Designing a nanobody against 7,8-dihydroneopterin aldolase

How do you get a grip on a helical surface that is mostly charge? Our site, on 7,8-dihydroneopterin aldolase from Alphaproteobacteria, mixes glutamates with arginines and a lysine, and offers only a little nonpolar surface between them. Water already suits those charged groups, so a binder has to compensate for any water it displaces.

Here is the target: MNKSETIIQQVFLKDFEVICSIGVHKHEKKRPQKLLLNLELNVENIPSFGDKLEFAVCYEEIANKIRSIASRGHMNLIETFAERIVSCCEEDPRIKRIKIVIEKPGVIKGALSAGVTISRDVNQN

And here is the starting nanobody: QVQLQESGGGLVQPGGSLRLSCSASGSFGRVIEKGWYRQALGKQRELVANIFGAGRTSYIDSVKGRFTISRDNAKNMVYLQMNSLKPEDTAVYFCNAGAFNAEDGFIFEDYWGQGTQVTVSS

Structure prediction before any mutation:
């Protein structure tokens, strides 16, 4: 099926600091900690813009939703937080790939951070 | 306005099976996950199993291979099939949904049922 060229974009949040109650250790359950999140969304089927926001994937809305998920009660695993973010993003059918890096800065001596990367293809027709 | 209602709890012998059901009424916004939690006497509520919007499931280690979470989106139902039950599984089981508010799509909220008792004893 031939069409006008589909615009392919990557929408991202870089070094997004989020306060989250997360982790399996007692000290982590006692108080929230700062996480560093990097999100990359591969977005397809964006029509030509007339400078209108409704045609774009809104990173500000995504950031607000992520903050709201993070403020929920305690999560044991970073993977749970990541899965919630994936579920949040998947509803927009234009998003075709999600990469999430979540880091705990300064928790391992000698390392800047420790964390998880999750990459997932979504909305594959 | 959202209400969750559990059913299917009861008394069962070790090795037995139960199937918990959770029905939902009211208006959710965007549902991110549904799940089952349990709280044994004198302990904190703990996650048992959950299912995310795309169908991915997760279980705590102590129930893997014995419990199965499933859902029927058309009926707004979520289920927990519990097989090979042990005395350690005795607890009140709660249905949970994590969803964005229907009126404000940016507020993530937890909704809880009242709980159903599961007792495993000889």
């Amino acid at each position: 099926m031939n069409k006008s060229e589909t615009i392919i974009q990557q929408v991202f949040l870089k070094d997004f600091e989020v306060i989250c109650s997360i982790g399996v250790h007692k000290h982590e359950k006692k108080r929230p900690q700062k996480l560093l999140l990097n999100l990359e969304l591969n977005v397809e089927n964006i029509p030509s813009f007339g400078d209108k926001l409704e045609f774009a994937v809104c990173y500000e809305e995504i950031a607000n939703k992520i903050r709201s998920i993070a403020s929920r009660g305690h999560m044991n695993l970073i993977e749970t937080f990541a899965e919630r973010i994936v579920s949040c993003c998947e509803e927009d059918p234009r998003i075709k790939r999600i990469k999430i890096v979540i880091e705990k800065p300064g928790v391992i001596k000698g390392a800047l951070s420790a964390g998880v990367t999750i990459s997932r293809d979504v909305n594959q027709n | 306005q959202v209400q969750l209602q559990e059913s299917g709890g009861g008394l069962v012998q070790p090795g037995g099976s139960l199937r918990l059901s959770c029905s939902a009424s009211g208006s959710f916004g965007r549902v991110i996950e549904k799940g089952w939690y349990r709280q044994a006497l004198g302990k904190q509520r703990e996650l048992v199993a959950n299912i995310f919007g795309a169908g991915r499931t997760s279980y705590i280690d102590s129930v893997k291979g014995r419990f199965t979470i499933s859902r029927d989106n058309a009926k707004n139902m979520v289920y927990l099939q519990m097989n090979s039950l042990k005395p350690e599984d005795t607890a009140v089981y709660f249905c949970n949904a994590g969803a964005f508010n229907a009126e404000d799509g940016f507020i993530f909220e937890d909704y809880w049922g009242q709980g159903t008792q599961v007792t495993v004893s000889s």

Every structure and binding effect here is computed, and none is measured. Numbering runs sequentially along each chain rather than by an antibody scheme, and residues belong to the nanobody unless I label them as the target's. Each candidate is built on the current lead and compared with it.

1. We begin with G105A and I107V in CDR3, where the old residues only graze target K65 and S68, respectively. For this pair, the model expects binding to hold. The new side chains stay just as peripheral, which probably explains why adding one methyl group and removing another matters so little. We keep the starting design.

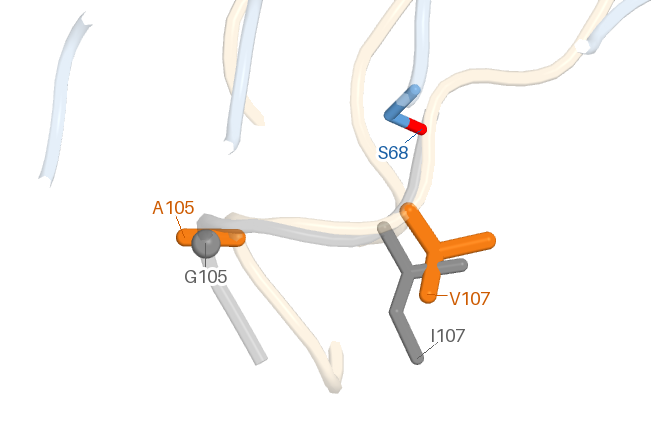
G105A and I107V near target S68, with old side chains in gray, new ones in orange and target residues in blue. The close-ups each come from a single predicted structure, whose polar contacts are dashed; some don't hold up in repeat predictions, and the text doesn't count them.

2. Next come G98L and F106I, also in CDR3. G98 hardly reaches target R72, while F106 lies against target E61 and K65 and makes a backbone hydrogen bond to target S68. Honestly, this mutant looks like an improvement in the prediction. L98 now rests on target R72, and I106 keeps the backbone bond while settling against target N64 and K65. In CDR2, F52 picks up target T80 and A54 gains a backbone hydrogen bond to target S87, though R56 loses its salt bridge to target E90. Leucine may help by covering the arginine's hydrocarbon stem, but we cannot divide the credit. Both changes go into the current lead.

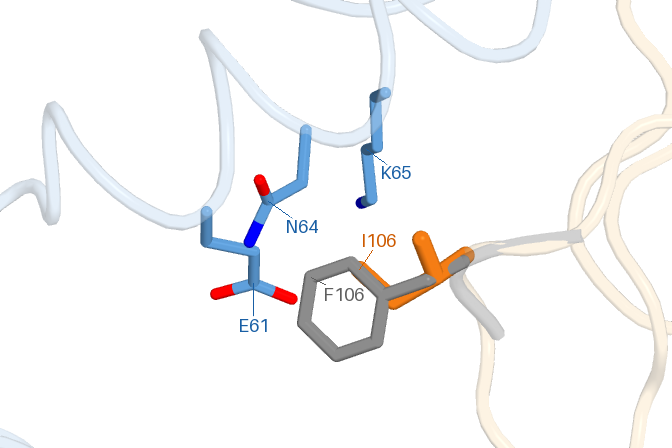
F106I beside target E61, N64 and K65.

3. Now take F100E and F108W. F100 sits against target K65, I69 and C88; F108 covers target S68, I69 and R72, with a backbone hydrogen bond to that serine. Carrying these changes, the binder is predicted to attach far less firmly. The model cannot place it reliably, so we have no new contacts to read. A carboxylate on a nonpolar patch could be costly, as could a larger ring in a snug space. The current lead stands.

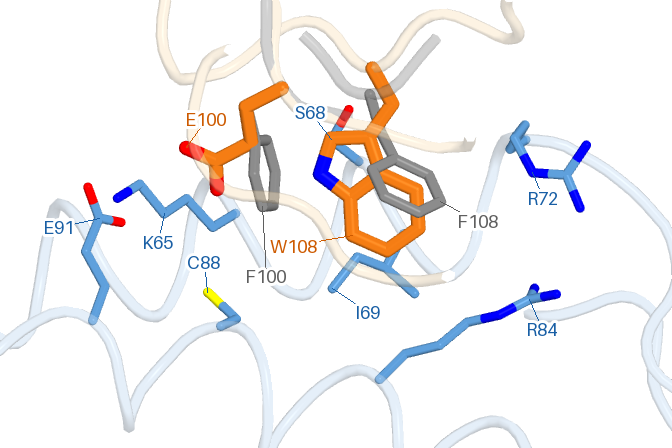
F100E and F108W laid onto the earlier design's pose, with target K65, S68, I69, R72, R84, C88 and E91.

4. This candidate pairs E33R in CDR1 with A54T in CDR2. E33 forms a salt bridge with target R84, and A54 has its backbone bond to target S87. The model suggests that the pair leaves affinity far lower than before. No dependable arrangement of the complex emerges. Putting a positive charge opposite an arginine is a natural suspect, although the branched threonine might also crowd its neighbors. We keep neither.

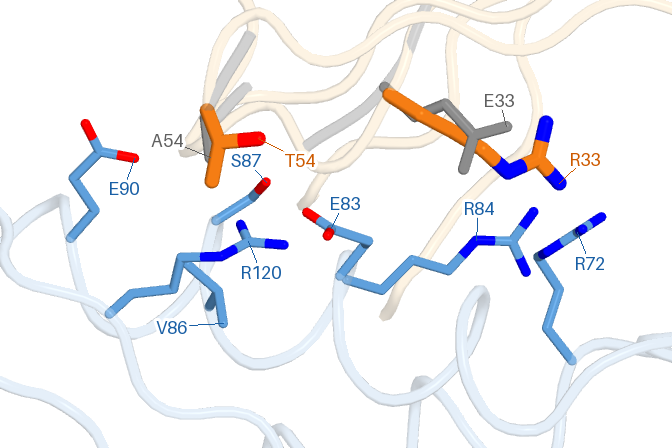
E33R and A54T overlaid on the earlier design's pose, among target R72, E83, R84, V86, S87, E90 and R120.

5. Consider F108K with D110A. F108 spans target S68, I69 and R72, and D110 leans on that same arginine and forms a salt bridge with it. For these changes, the model expects binding to fall sharply. The binding geometry becomes too uncertain to describe. Plausibly, lysine is a poor substitute for a ring between an isoleucine and an arginine, but the salt bridge is removed in the same step. The current lead is unchanged.

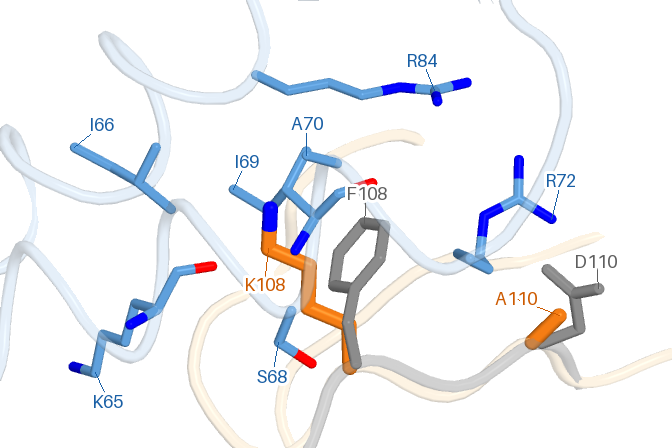
F108K and D110A placed on the earlier design's pose, with target residues including S68, I69, R72 and R84.

6. Here we have I32V and I107L. I32, in CDR1, nestles against target R84, S87 and C88, while I107 just brushes target S68. Honestly, the modelled mutant looks like a wash. V32 keeps the same partners and adds a backbone hydrogen bond to target S87, and L107 stays at the margin. Either branched side chain seems adequate at position 32. We stay with the current lead.

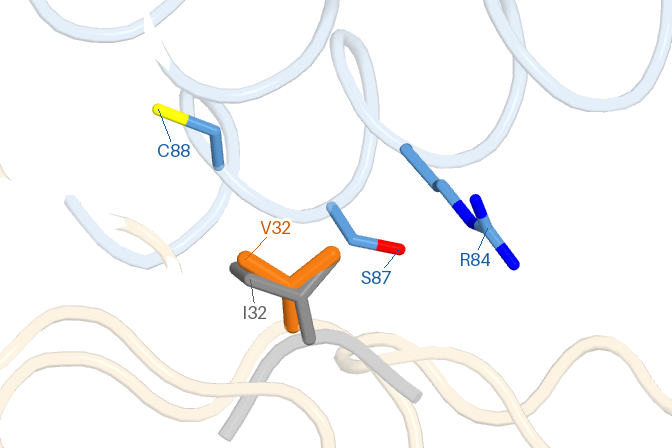
I32V against target R84, S87 and C88.

7. The next changes are G53D and D110F. G53, in CDR2, makes a backbone hydrogen bond to target S87, and D110 pairs with target R72. With both in place, the binder is expected to attach less firmly. D53 ends up near target E90, acid beside acid, and F110 touches target R72 without a salt bridge. I106 gains target E61, but F52 leaves target T80 and A54 loses its bond to target S87. Repulsion unsettling CDR2 is a reasonable guess, though it is not tested alone. We set both aside.

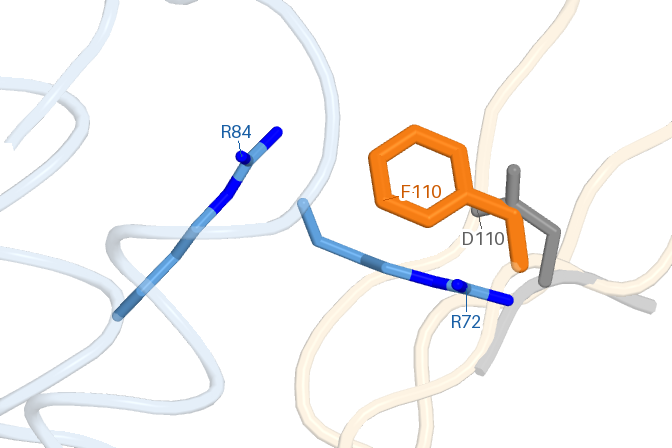
D110F with target R72 and R84.

8. Now we try R30S and G53S. R30, in CDR1, lies along target E91 and hydrogen-bonds to the backbone of target S87, with which G53 also has a backbone bond. The model suggests that the two serines leave affinity higher than before. S30 hydrogen-bonds to target E91, and S53 keeps the backbone bond while adding another hydrogen bond to target S87. A54 also closes onto that serine, and F108 reaches target R84. Small hydroxyl side chains may let the surfaces sit closer together. With both changes, this becomes the current lead.

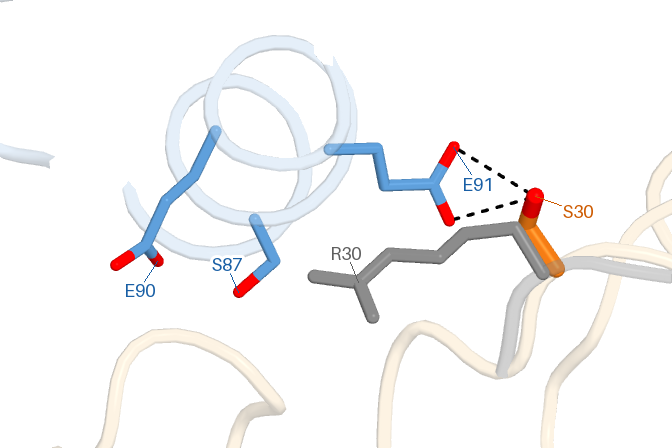
R30S near target S87, E90 and E91.

9. Within CDR2, take F52D and S53H. F52 lies across target T80, E83 and R84, and S53 bonds to target S87. For this pair, the model expects binding to fall. D52 merely skims target S87, while H53 turns to target E90 and E91, hydrogen-bonding to the latter. A54 loses its hold on target S87, and R56 no longer rests against target E83. The histidine's new contacts apparently cannot repay what the loop gives up, and neither change is kept.

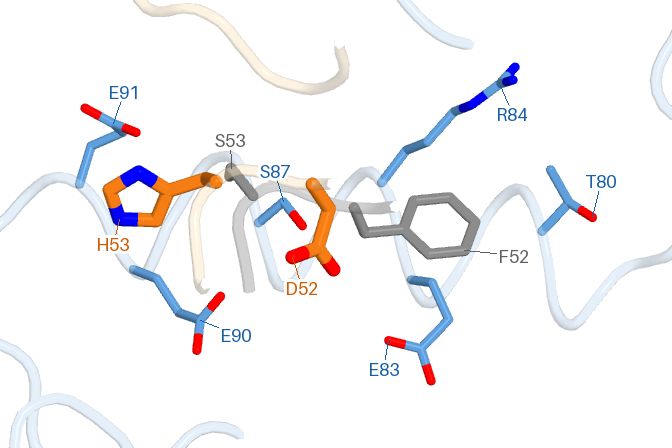
F52D and S53H with target T80, E83, R84, S87, E90 and E91.

10. What about S30G with E109Q? S30 has its hydrogen bond to target E91, and E109, in CDR3, only grazes target R72. In the prediction, this mutant looks like a wash. G30 gives up the bond, Q109 finds no lasting partner, and D110 sits less closely on target R72. So the hydroxyl at position 30 seems dispensable. The current lead stays.

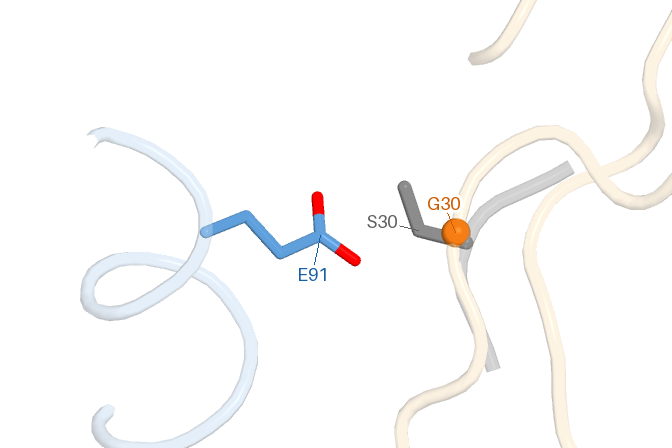
S30G beside target E91.

11. This candidate combines L98S and E109Y. L98 rests on target R72, which E109 scarcely reaches. Carrying the pair, the binder is predicted to attach less firmly. S98 has no stable contact, and Y109 is as marginal as the glutamate was. That fits the idea that leucine usefully covers the arginine, although the tyrosine may have a cost of its own. We keep L98 and E109.

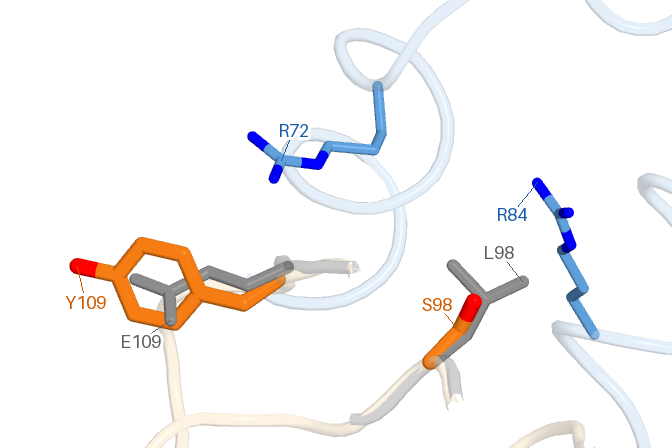
L98S and E109Y with target R72 and R84.

12. Next are G105L and F108W. G105 brushes target K65, while F108 contacts target S68, I69, R72 and R84. The model suggests that these changes leave affinity much lower than before, and it finds no trustworthy way to seat the binder. Tryptophan at 108 is shared with candidate 3, so I suspect the larger ring does not fit, though each time it has a companion change. The current lead remains.

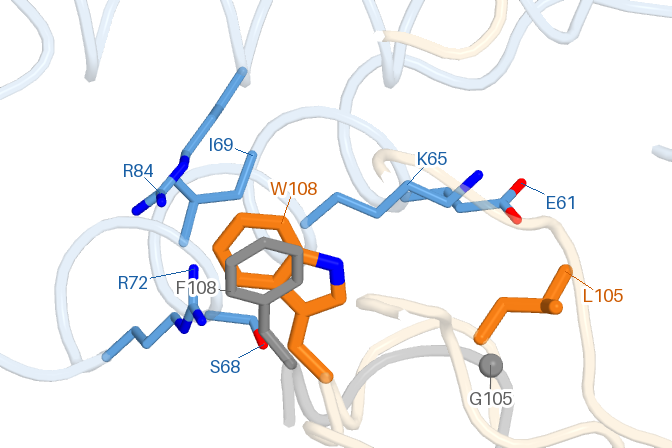
G105L and F108W superposed on the earlier design's pose, with target E61, K65, S68, I69, R72 and R84.

13. Now consider A54W and D110E. A54 sits against target S87 and makes a backbone bond to it, and D110 has its salt bridge to target R72. Here the model expects binding to fall steeply. W54 spreads over target E83, S87 and R120 and hydrogen-bonds to the glutamate, but E110 hardly meets target R72, and both F52 and F108 come away from target R84. The tryptophan may win its local contacts by prying the wider interface apart. Neither change goes forward.

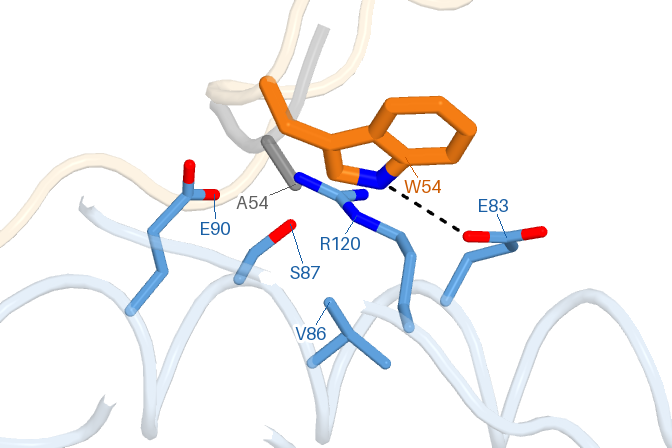
A54W among target E83, V86, S87, E90 and R120.

14. We turn to A54D and F108L. Again, A54 holds target S87, and F108 spans target S68, I69, R72 and R84. Honestly, the modelled mutant looks like a long step backward. D54 only skirts target E90 and R120, and L108 keeps the ring's contacts except for target R84. S53 gains a hydrogen bond to target E90, but F52 slips off target R84 and I106 off target K65. Leucine may lack the ring's reach, and aspartate may be too polar for the alanine's place. We discard both.

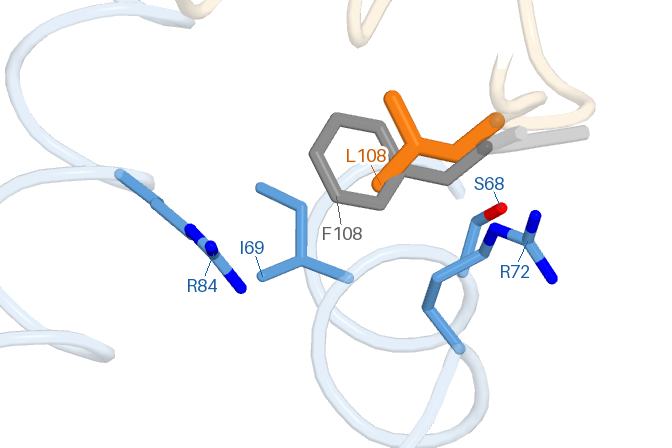
F108L with target S68, I69, R72 and R84.

15. Here the changes are K34R and D110G. K34, in CDR1, has no persistent contact with the target, while D110 lies against target R72 and pairs with its charge. Carrying these, the binder is predicted to attach more firmly. Yet R34 has no steady partner either, and G110 only grazes target R72. The contacts do not explain this gain, though they suggest that the salt bridge is expendable. This candidate becomes the current lead.

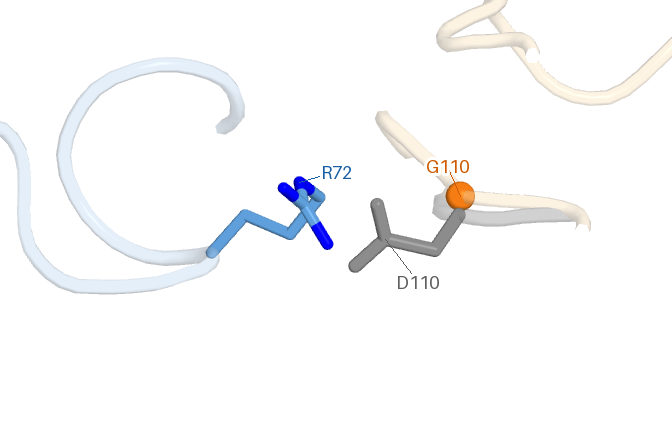
D110G beside target R72.

16. Take S53A with G105D. S53 hydrogen-bonds to target S87, and G105 lightly touches target K65. The model suggests that the pair leaves affinity lower than before. A53 rests on target S87 with a backbone bond, and D105 lands near the like charge of target E61. I32 gains a backbone bond to target S87 and L98 reaches target R84, but A54 loses its backbone bond, and F52 and R56 lose their close fit to target R84 and E83, respectively. The missing hydroxyl, the repulsion or both could be responsible. We keep neither change.

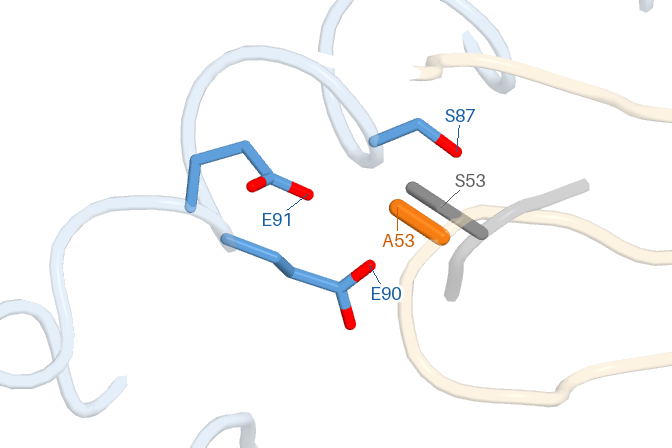
S53A near target S87, E90 and E91.

The best design overall is candidate 15, which carries R30S, K34R, G53S, G98L, F106I and D110G. It is predicted to bind far better than the starting nanobody, with moderate confidence in the modelled interface.

Here is its sequence: QVQLQESGGGLVQPGGSLRLSCSASGSFGSVIERGWYRQALGKQRELVANIFSAGRTSYIDSVKGRFTISRDNAKNMVYLQMNSLKPEDTAVYFCNALAFNAEDGIIFEGYWGQGTQVTVSS

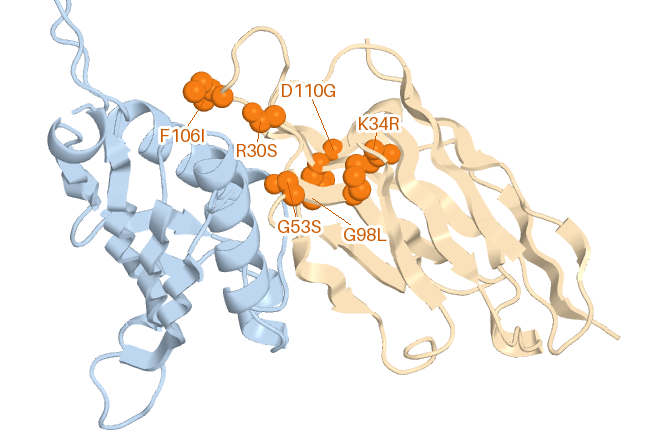
The whole final complex, with the target in pale blue, the binder in pale orange and the side chains that differ from the start as orange spheres.

So what does this target want? Remembering that the changes all came in pairs, we can say that the predictions favor a largely nonpolar CDR3, despite all that surface charge. F100 covers target K65, I69 and C88, and F108 spans target S68, I69, R72 and R84. Aliphatic L98 and I106 support them, and the backbone at 106 and 108 hydrogen-bonds to target S68. Every candidate that replaces F108 is predicted to do far worse.

In the other loops, the predictions favor isoleucine or valine at 32, an acid at 33 facing target R84, and an aromatic ring at 52, with R56 left paired to target E83. Beside target S87 they favor small residues, serine at 53 and alanine at 54. Position 30 accepts serine or glycine, 107 tolerates similar aliphatic residues, and 110 can be glycine, at least alongside R34. What they suggest avoiding is extra bulk at 54, a charge in place of the phenylalanines at 52, 100 or 108, and like charges face to face: a base at 33 near target R84, or an acid at 53 or 105 near target E90 or E61.